The target is an Immunity protein 30 domain-containing protein from Pseudomonadota, possibly a single domain of it, with the sequence: MDATYDHCLADLRREIETGGARPAVIDIAVNDLLEERRERLPSDLLSLLTDSAEYDEDMFSLIHTAETYDDIAYVRALLTVFPQLVSSSPRWASIVLMRVLNNPLTQAEMVVQLRTASAASKDATREMCDRINSVSPEFLSKTVPVTLTASE

The starting design is a 68-residue minibinder: MKFKFEGKEYEYNKDMSPEEQYKVFLEALREADGDKEKLKELAEIAYEYSKDNPEFAKQYKELIDYLN

The site is a mostly helical stretch of the target from Asp130 to Glu152; all residues named below with numbers under 70 belong to the binder. The binder's first helix brings Tyr22, Phe25, Leu26 and Arg30 to the part between target Asp130 and Leu140. Its second helix places Lys36 and Leu39 against Leu148, and its third, from Phe56 to Tyr66, follows the target from Pro137 to Pro145. All structures and effects described here are computed, not measured, and real binding may differ.

## Variant 1: Leu26Phe/Gly34Ser

With Leu26Phe in the first helix and Gly34Ser in a loop, computed binding goes down. Leu26 rests against target Asn133, whereas the larger phenylalanine also reaches Asp130 and Ser134. Ser34 donates or accepts a hydrogen bond at Ser151, which glycine only grazed, while binder Gln59 loses its packing on Leu140. An aromatic ring may suit this polar patch poorly, or the loop may need glycine's flexibility. The starting sequence remains the working design.

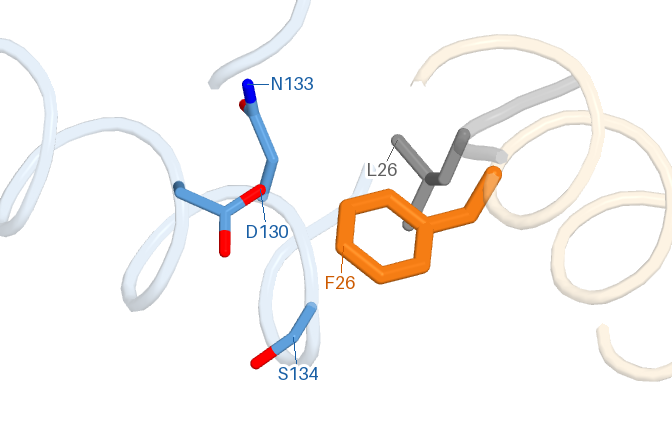
Leu26Phe beside target Asp130, Asn133 and Ser134, with the old side chain in gray, the new one in orange and target residues in blue. Dashes in these pictures mark polar contacts in a single prediction; the description keeps to bonds found in a majority of the models.

## Variant 2: Leu39Gln/Leu63Ile

Leu39Gln in the second helix and Leu63Ile in the third are together predicted to be strongly deleterious. Leu39 makes a hydrophobic contact with target Leu148 that the polar glutamine all but abandons. Ile63 keeps leucine's contact with Val144 and adds Ser141. The binder shifts on the target and picks up other contacts, including Leu29 against Leu148. Losing the leucine pair is a plausible cause, although this variant cannot separate the two substitutions, and neither is kept.

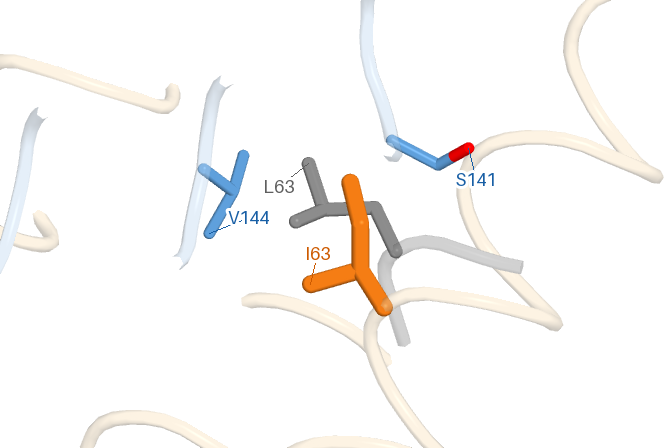
Leu63Ile with target Ser141 and Val144.

## Variant 3: Tyr22Gln

Tyr22Gln, in the first helix, makes the modelled interaction far weaker. Tyrosine hydrogen-bonds to the backbone of target Asn133 and lies against Pro137; with glutamine, the binder can no longer be placed reliably. Glutamine can form hydrogen bonds but is shorter and has no ring to lay against proline, which suggests that tyrosine's reach and flat surface help anchor the helix. Tyr22 stays.

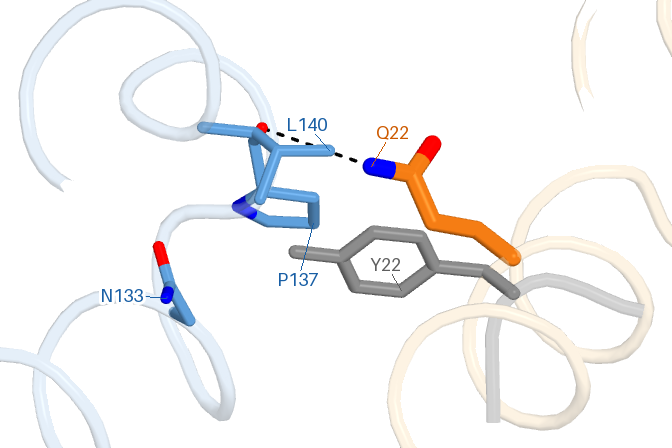
Tyr22Gln with target Asn133, Pro137 and Leu140.

## Variant 4: Lys38Phe

Lys38Phe, in the second helix, is favored by the calculation. Neither side chain has a lasting contact with the target, but binder Gln59 gains hydrogen bonds to the backbone of Glu138 and Leu140. The effect appears indirect, perhaps arising from how the binder's helices settle against one another. Phe38 enters the working design.

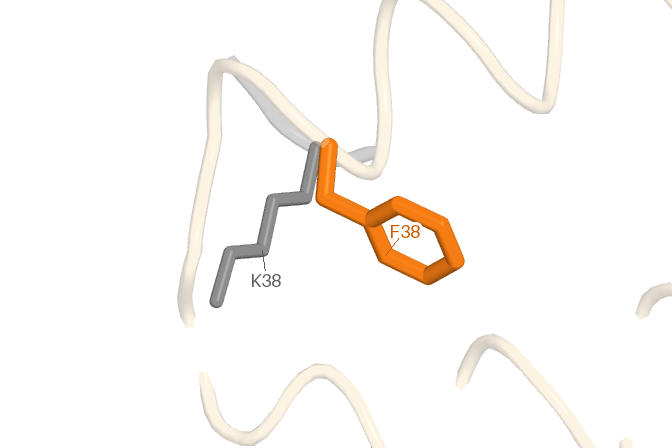
Lys38Phe, with no target residue near enough to be drawn.

## Variant 5: Leu26His/Tyr66Ile

Combining Leu26His with Tyr66Ile, near the end of the third helix, is predicted to be neutral. Histidine retains the contact with target Asn133, adds Ser134, and hydrogen-bonds to both the side chain and backbone of Asp130. Ile66 touches Pro145, as tyrosine did, and also Ser141. Meanwhile, binder Gln59 gains a contact with Pro137 but loses its packing on Leu140 and its bonds to the Glu138 and Leu140 backbone. Gains and losses may cancel, and the working design is unchanged.

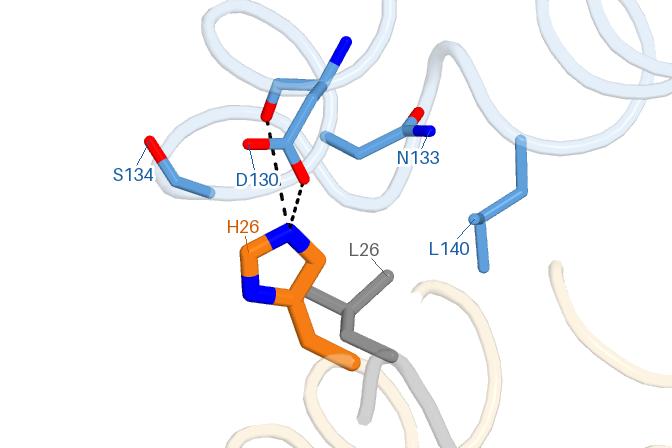
Leu26His with target Asp130, Asn133, Ser134 and Leu140.

## Variant 6: Ser17Thr

Ser17Thr leaves computed binding about where it was. This loop position makes no persistent contact with the target as either residue, so the added methyl group has nothing there to engage. Serine is retained.

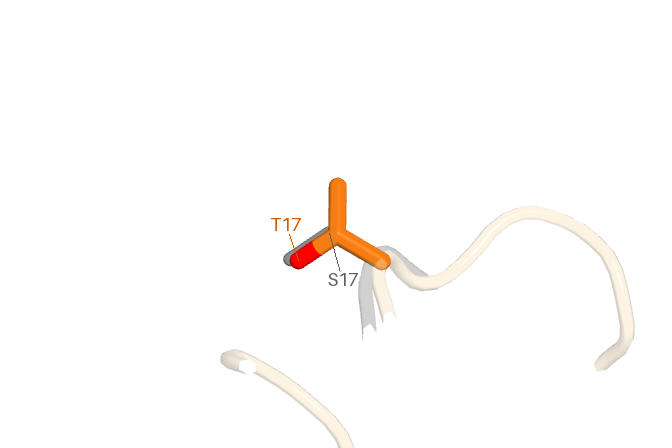
Ser17Thr, with no target residue within drawing range.

## Variant 7: Leu63Ile

When Leu63Ile is made alone, the modelled interaction gets stronger. Leucine lies against target Val144, while isoleucine meets Leu140 and Ser141 as well. Branching closer to the backbone seems to fit the same hydrophobic bulk more snugly into this surface, even though binder Lys36 loses its contact with Leu148. Ile63 is carried forward. The result also points to Leu39Gln as the likely liability in variant 2, with the caveat that Phe38 was absent there.

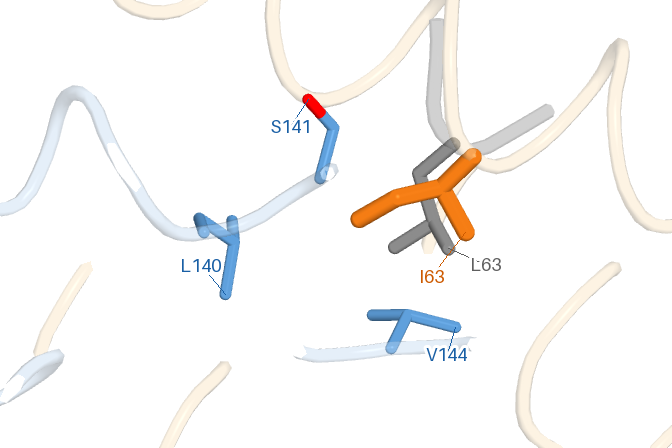
Leu63Ile with target Leu140, Ser141 and Val144.

## Variant 8: Arg30Lys

The first-helix substitution Arg30Lys ranks about level with the working design. Arginine lies against target Asp130 and forms a salt bridge with it, whereas the shorter lysine scarcely reaches it. The close ion pair therefore seems to contribute little, though both residues are positive and the value of the charge itself is untested. Arg30 remains.

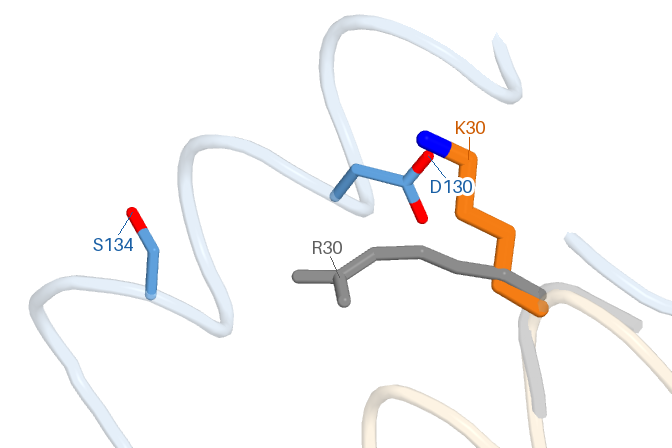
Arg30Lys with target Asp130 and Ser134.

## Variant 9: Gln59Lys

Computed binding goes down with Gln59Lys, in the third helix. Glutamine hydrogen-bonds to the backbone of target Glu138, Leu140 and Ser141 and to the Ser141 side chain, while packing against Glu138 and Leu140. Lysine merely rests on Pro137 and Glu138, and binder Ile63 loses touch with Ser141. An amide both donates and accepts hydrogen bonds, but lysine's amine only donates, which probably prevents it from sustaining this network. Gln59 is kept.

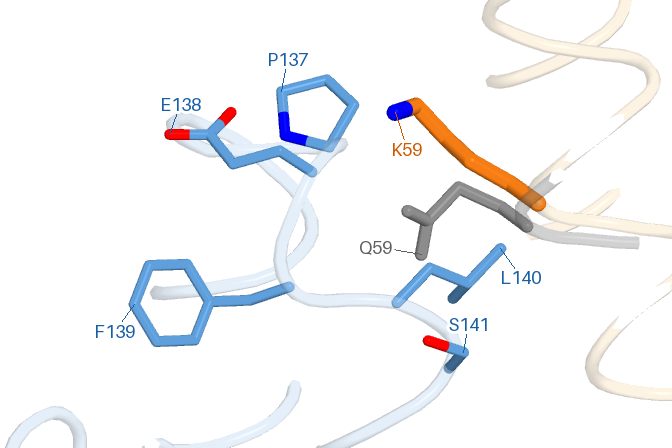
Gln59Lys with the target segment from Pro137 to Ser141.

## Variant 10: Tyr12Phe/Ala28Gly

Tyr12Phe in the second strand, paired with Ala28Gly in the first helix, is predicted to be beneficial. The substitutions remove a hydroxyl and a methyl group at positions with no steady target contact before or after. The contacts do not explain the gain, and neither change can be credited alone. Both join the working design.

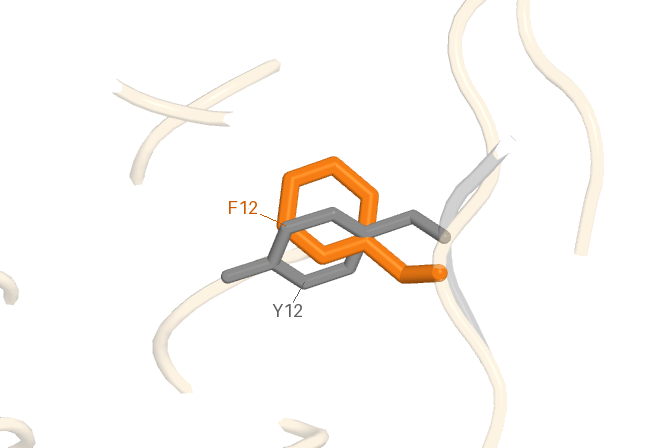
Tyr12Phe, with no target residue close enough to show.

## Variant 11: Gln59Asn/Leu67Ala

Two third-helix substitutions, Gln59Asn and Leu67Ala, send computed binding sharply down. Asparagine still touches target Leu140, but glutamine's network gives way to a hydrogen bond with the Pro137 backbone. Ala67 loses leucine's marginal contact with Leu148, and binder Ile63 again parts from Ser141; new contacts from Leu29 and Tyr66 do not compensate. An amide one carbon shorter probably cannot reach the same partners, although truncating Leu67 may also contribute. The pair is discarded.

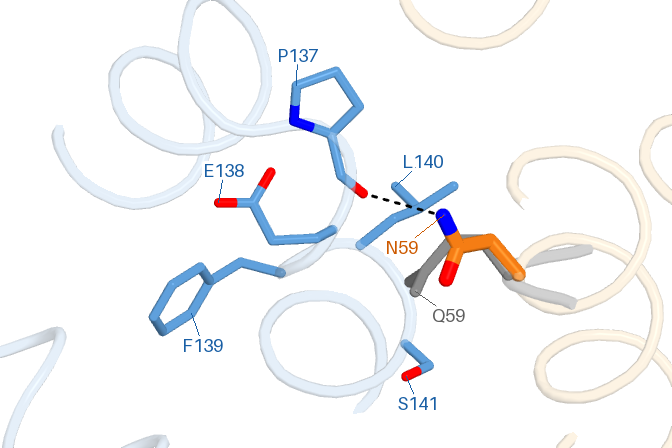
Gln59Asn with target residues Pro137 through Ser141.

## Variant 12: Leu26Ala

Leu26Ala is disfavored by the calculation. Alanine is too short to maintain leucine's contact with target Asn133, although binder Leu29 now reaches Val144 and Thr147. As a lone substitution, it suggests that the surface leucine covers is worth keeping, and it is not adopted.

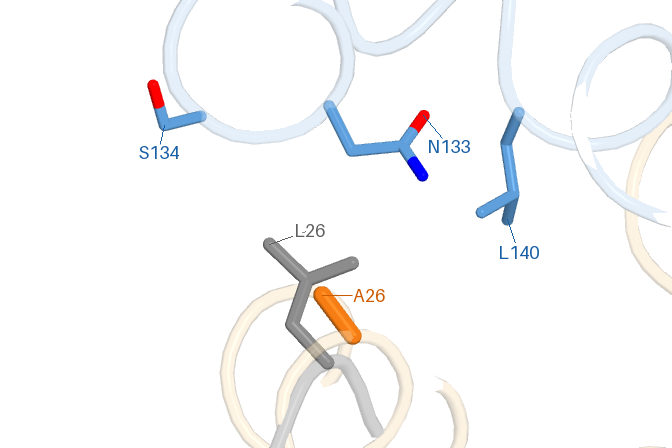
Leu26Ala with target Asn133, Ser134 and Leu140.

## Variant 13: Leu26Glu

With Leu26Glu, the modelled interaction gets weaker. Glutamate preserves the packing on target Asn133 and adds a hydrogen bond to the Ser134 backbone, and binder Leu29 gains a contact with Val144. A negative charge near Asp130, together with the cost of stripping water from a carboxylate, may outweigh these additions. Leucine stays in place.

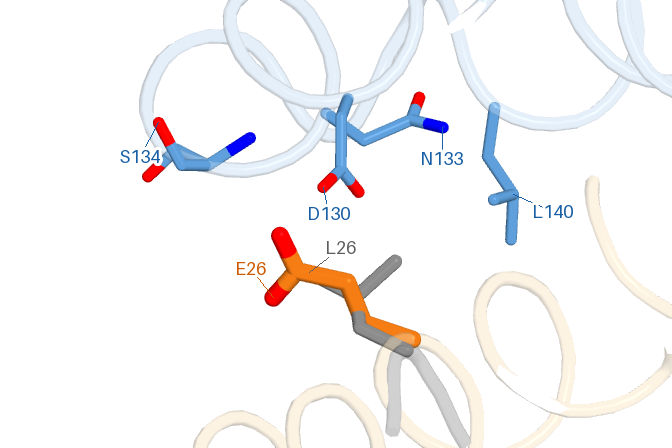
Leu26Glu with target Asp130, Asn133, Ser134 and Leu140.

## Variant 14: Tyr66Gln/Leu67Glu

Tyr66Gln/Leu67Glu, at the end of the third helix, ranks lower than the working design. Gln66 keeps the contact with target Pro145 and hydrogen-bonds to the Ser141 backbone, while Glu67 gives up leucine's slight touch on Leu148. Binder Leu29 and Leu39 both gain contacts with Val144. The contacts offer no clear cause, though two polar side chains may serve this largely nonpolar region less well. Neither is retained.

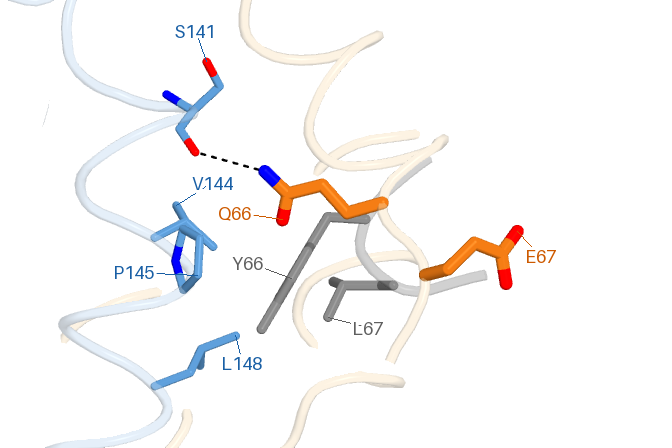
Tyr66Gln/Leu67Glu with target Ser141, Val144, Pro145 and Leu148.

## Variant 15: Phe56Tyr

Phe56Tyr, in the third helix, makes no appreciable difference to computed binding. Either ring lies against target Pro137, and the added hydroxyl finds no partner on the target. The shared aromatic surface presumably does the work, and Phe56 remains.

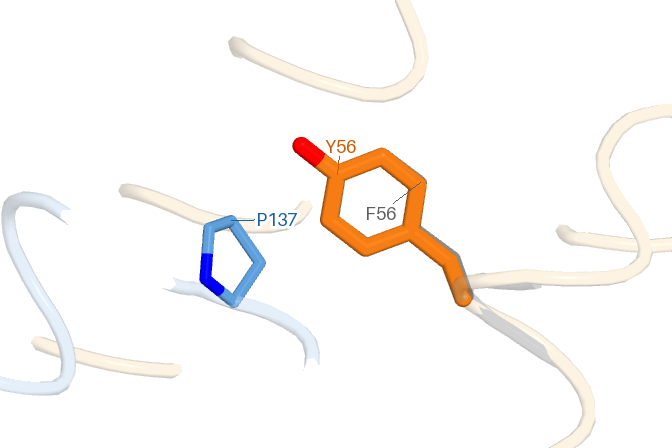
Phe56Tyr with target Pro137.

## Variant 16: Leu26Gln/Tyr66Val

Leu26Gln together with Tyr66Val is predicted to be deleterious. Where leucine packed against target Asn133, glutamine only brushes it, Asp130 and Ser134. The small valine likewise keeps just a trace of tyrosine's contact with Pro145. Packing loosens at both positions, so either could be responsible, and the pair is set aside.

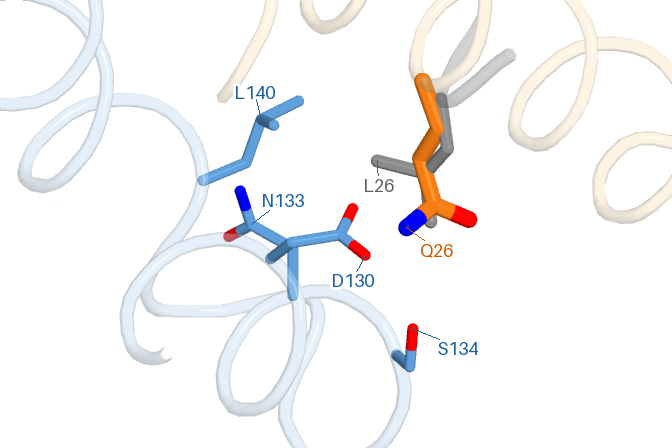
Leu26Gln with target Asp130, Asn133, Ser134 and Leu140.

## The final design

The best design is variant 10, which carries Tyr12Phe/Ala28Gly/Lys38Phe/Leu63Ile. It ranks far higher than the starting design, and its interface is predicted with confidence. Of its four substituted residues, only Ile63 contacts the target. Its sequence is: MKFKFEGKEYEFNKDMSPEEQYKVFLEGLREADGDKEFLKELAEIAYEYSKDNPEFAKQYKEIIDYLN

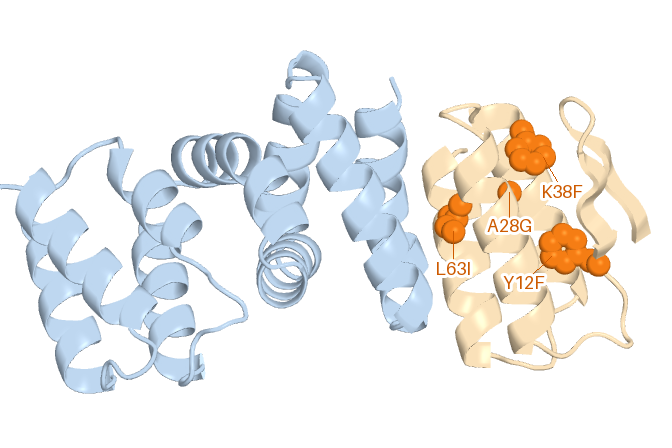
The final complex, with the target in pale blue, the binder in pale orange and side chains that differ from the start as orange spheres.

## What the target wants from a binder

The predictions favor a binder that surrounds target Pro137, Leu140 and Ser141 with close packing and hydrogen bonds to the backbone. Tyr22 supplies a ring and a bond to Asn133, Gln59 an amide long enough to engage Glu138, Leu140 and Ser141, and Ile63 branched hydrophobic bulk extending to Val144. Position 56 accepts phenylalanine or tyrosine against Pro137. Phe25 and Tyr60 cover Leu140 and Glu62 bonds to Ser141, though these three were never varied.

Toward the edges, the calculation favors leucine at 26 against Asn133, probably leucine at 39 against Leu148, and a sizeable side chain at 66 against Pro145. His26 with Ile66 is tolerated as a pair, as is lysine alone at 30. Positions away from the target, such as 38, can also raise computed binding.

The changes to avoid, on these predictions, are glutamine at 22, lysine and probably asparagine at 59, and alanine or glutamate at 26. Polar replacements at 39 and removal of Leu67 are also suspect, though both were seen only in pairs. An added hydrogen bond is not enough by itself to improve the modelled interaction, particularly when it comes at the expense of the network around Gln59.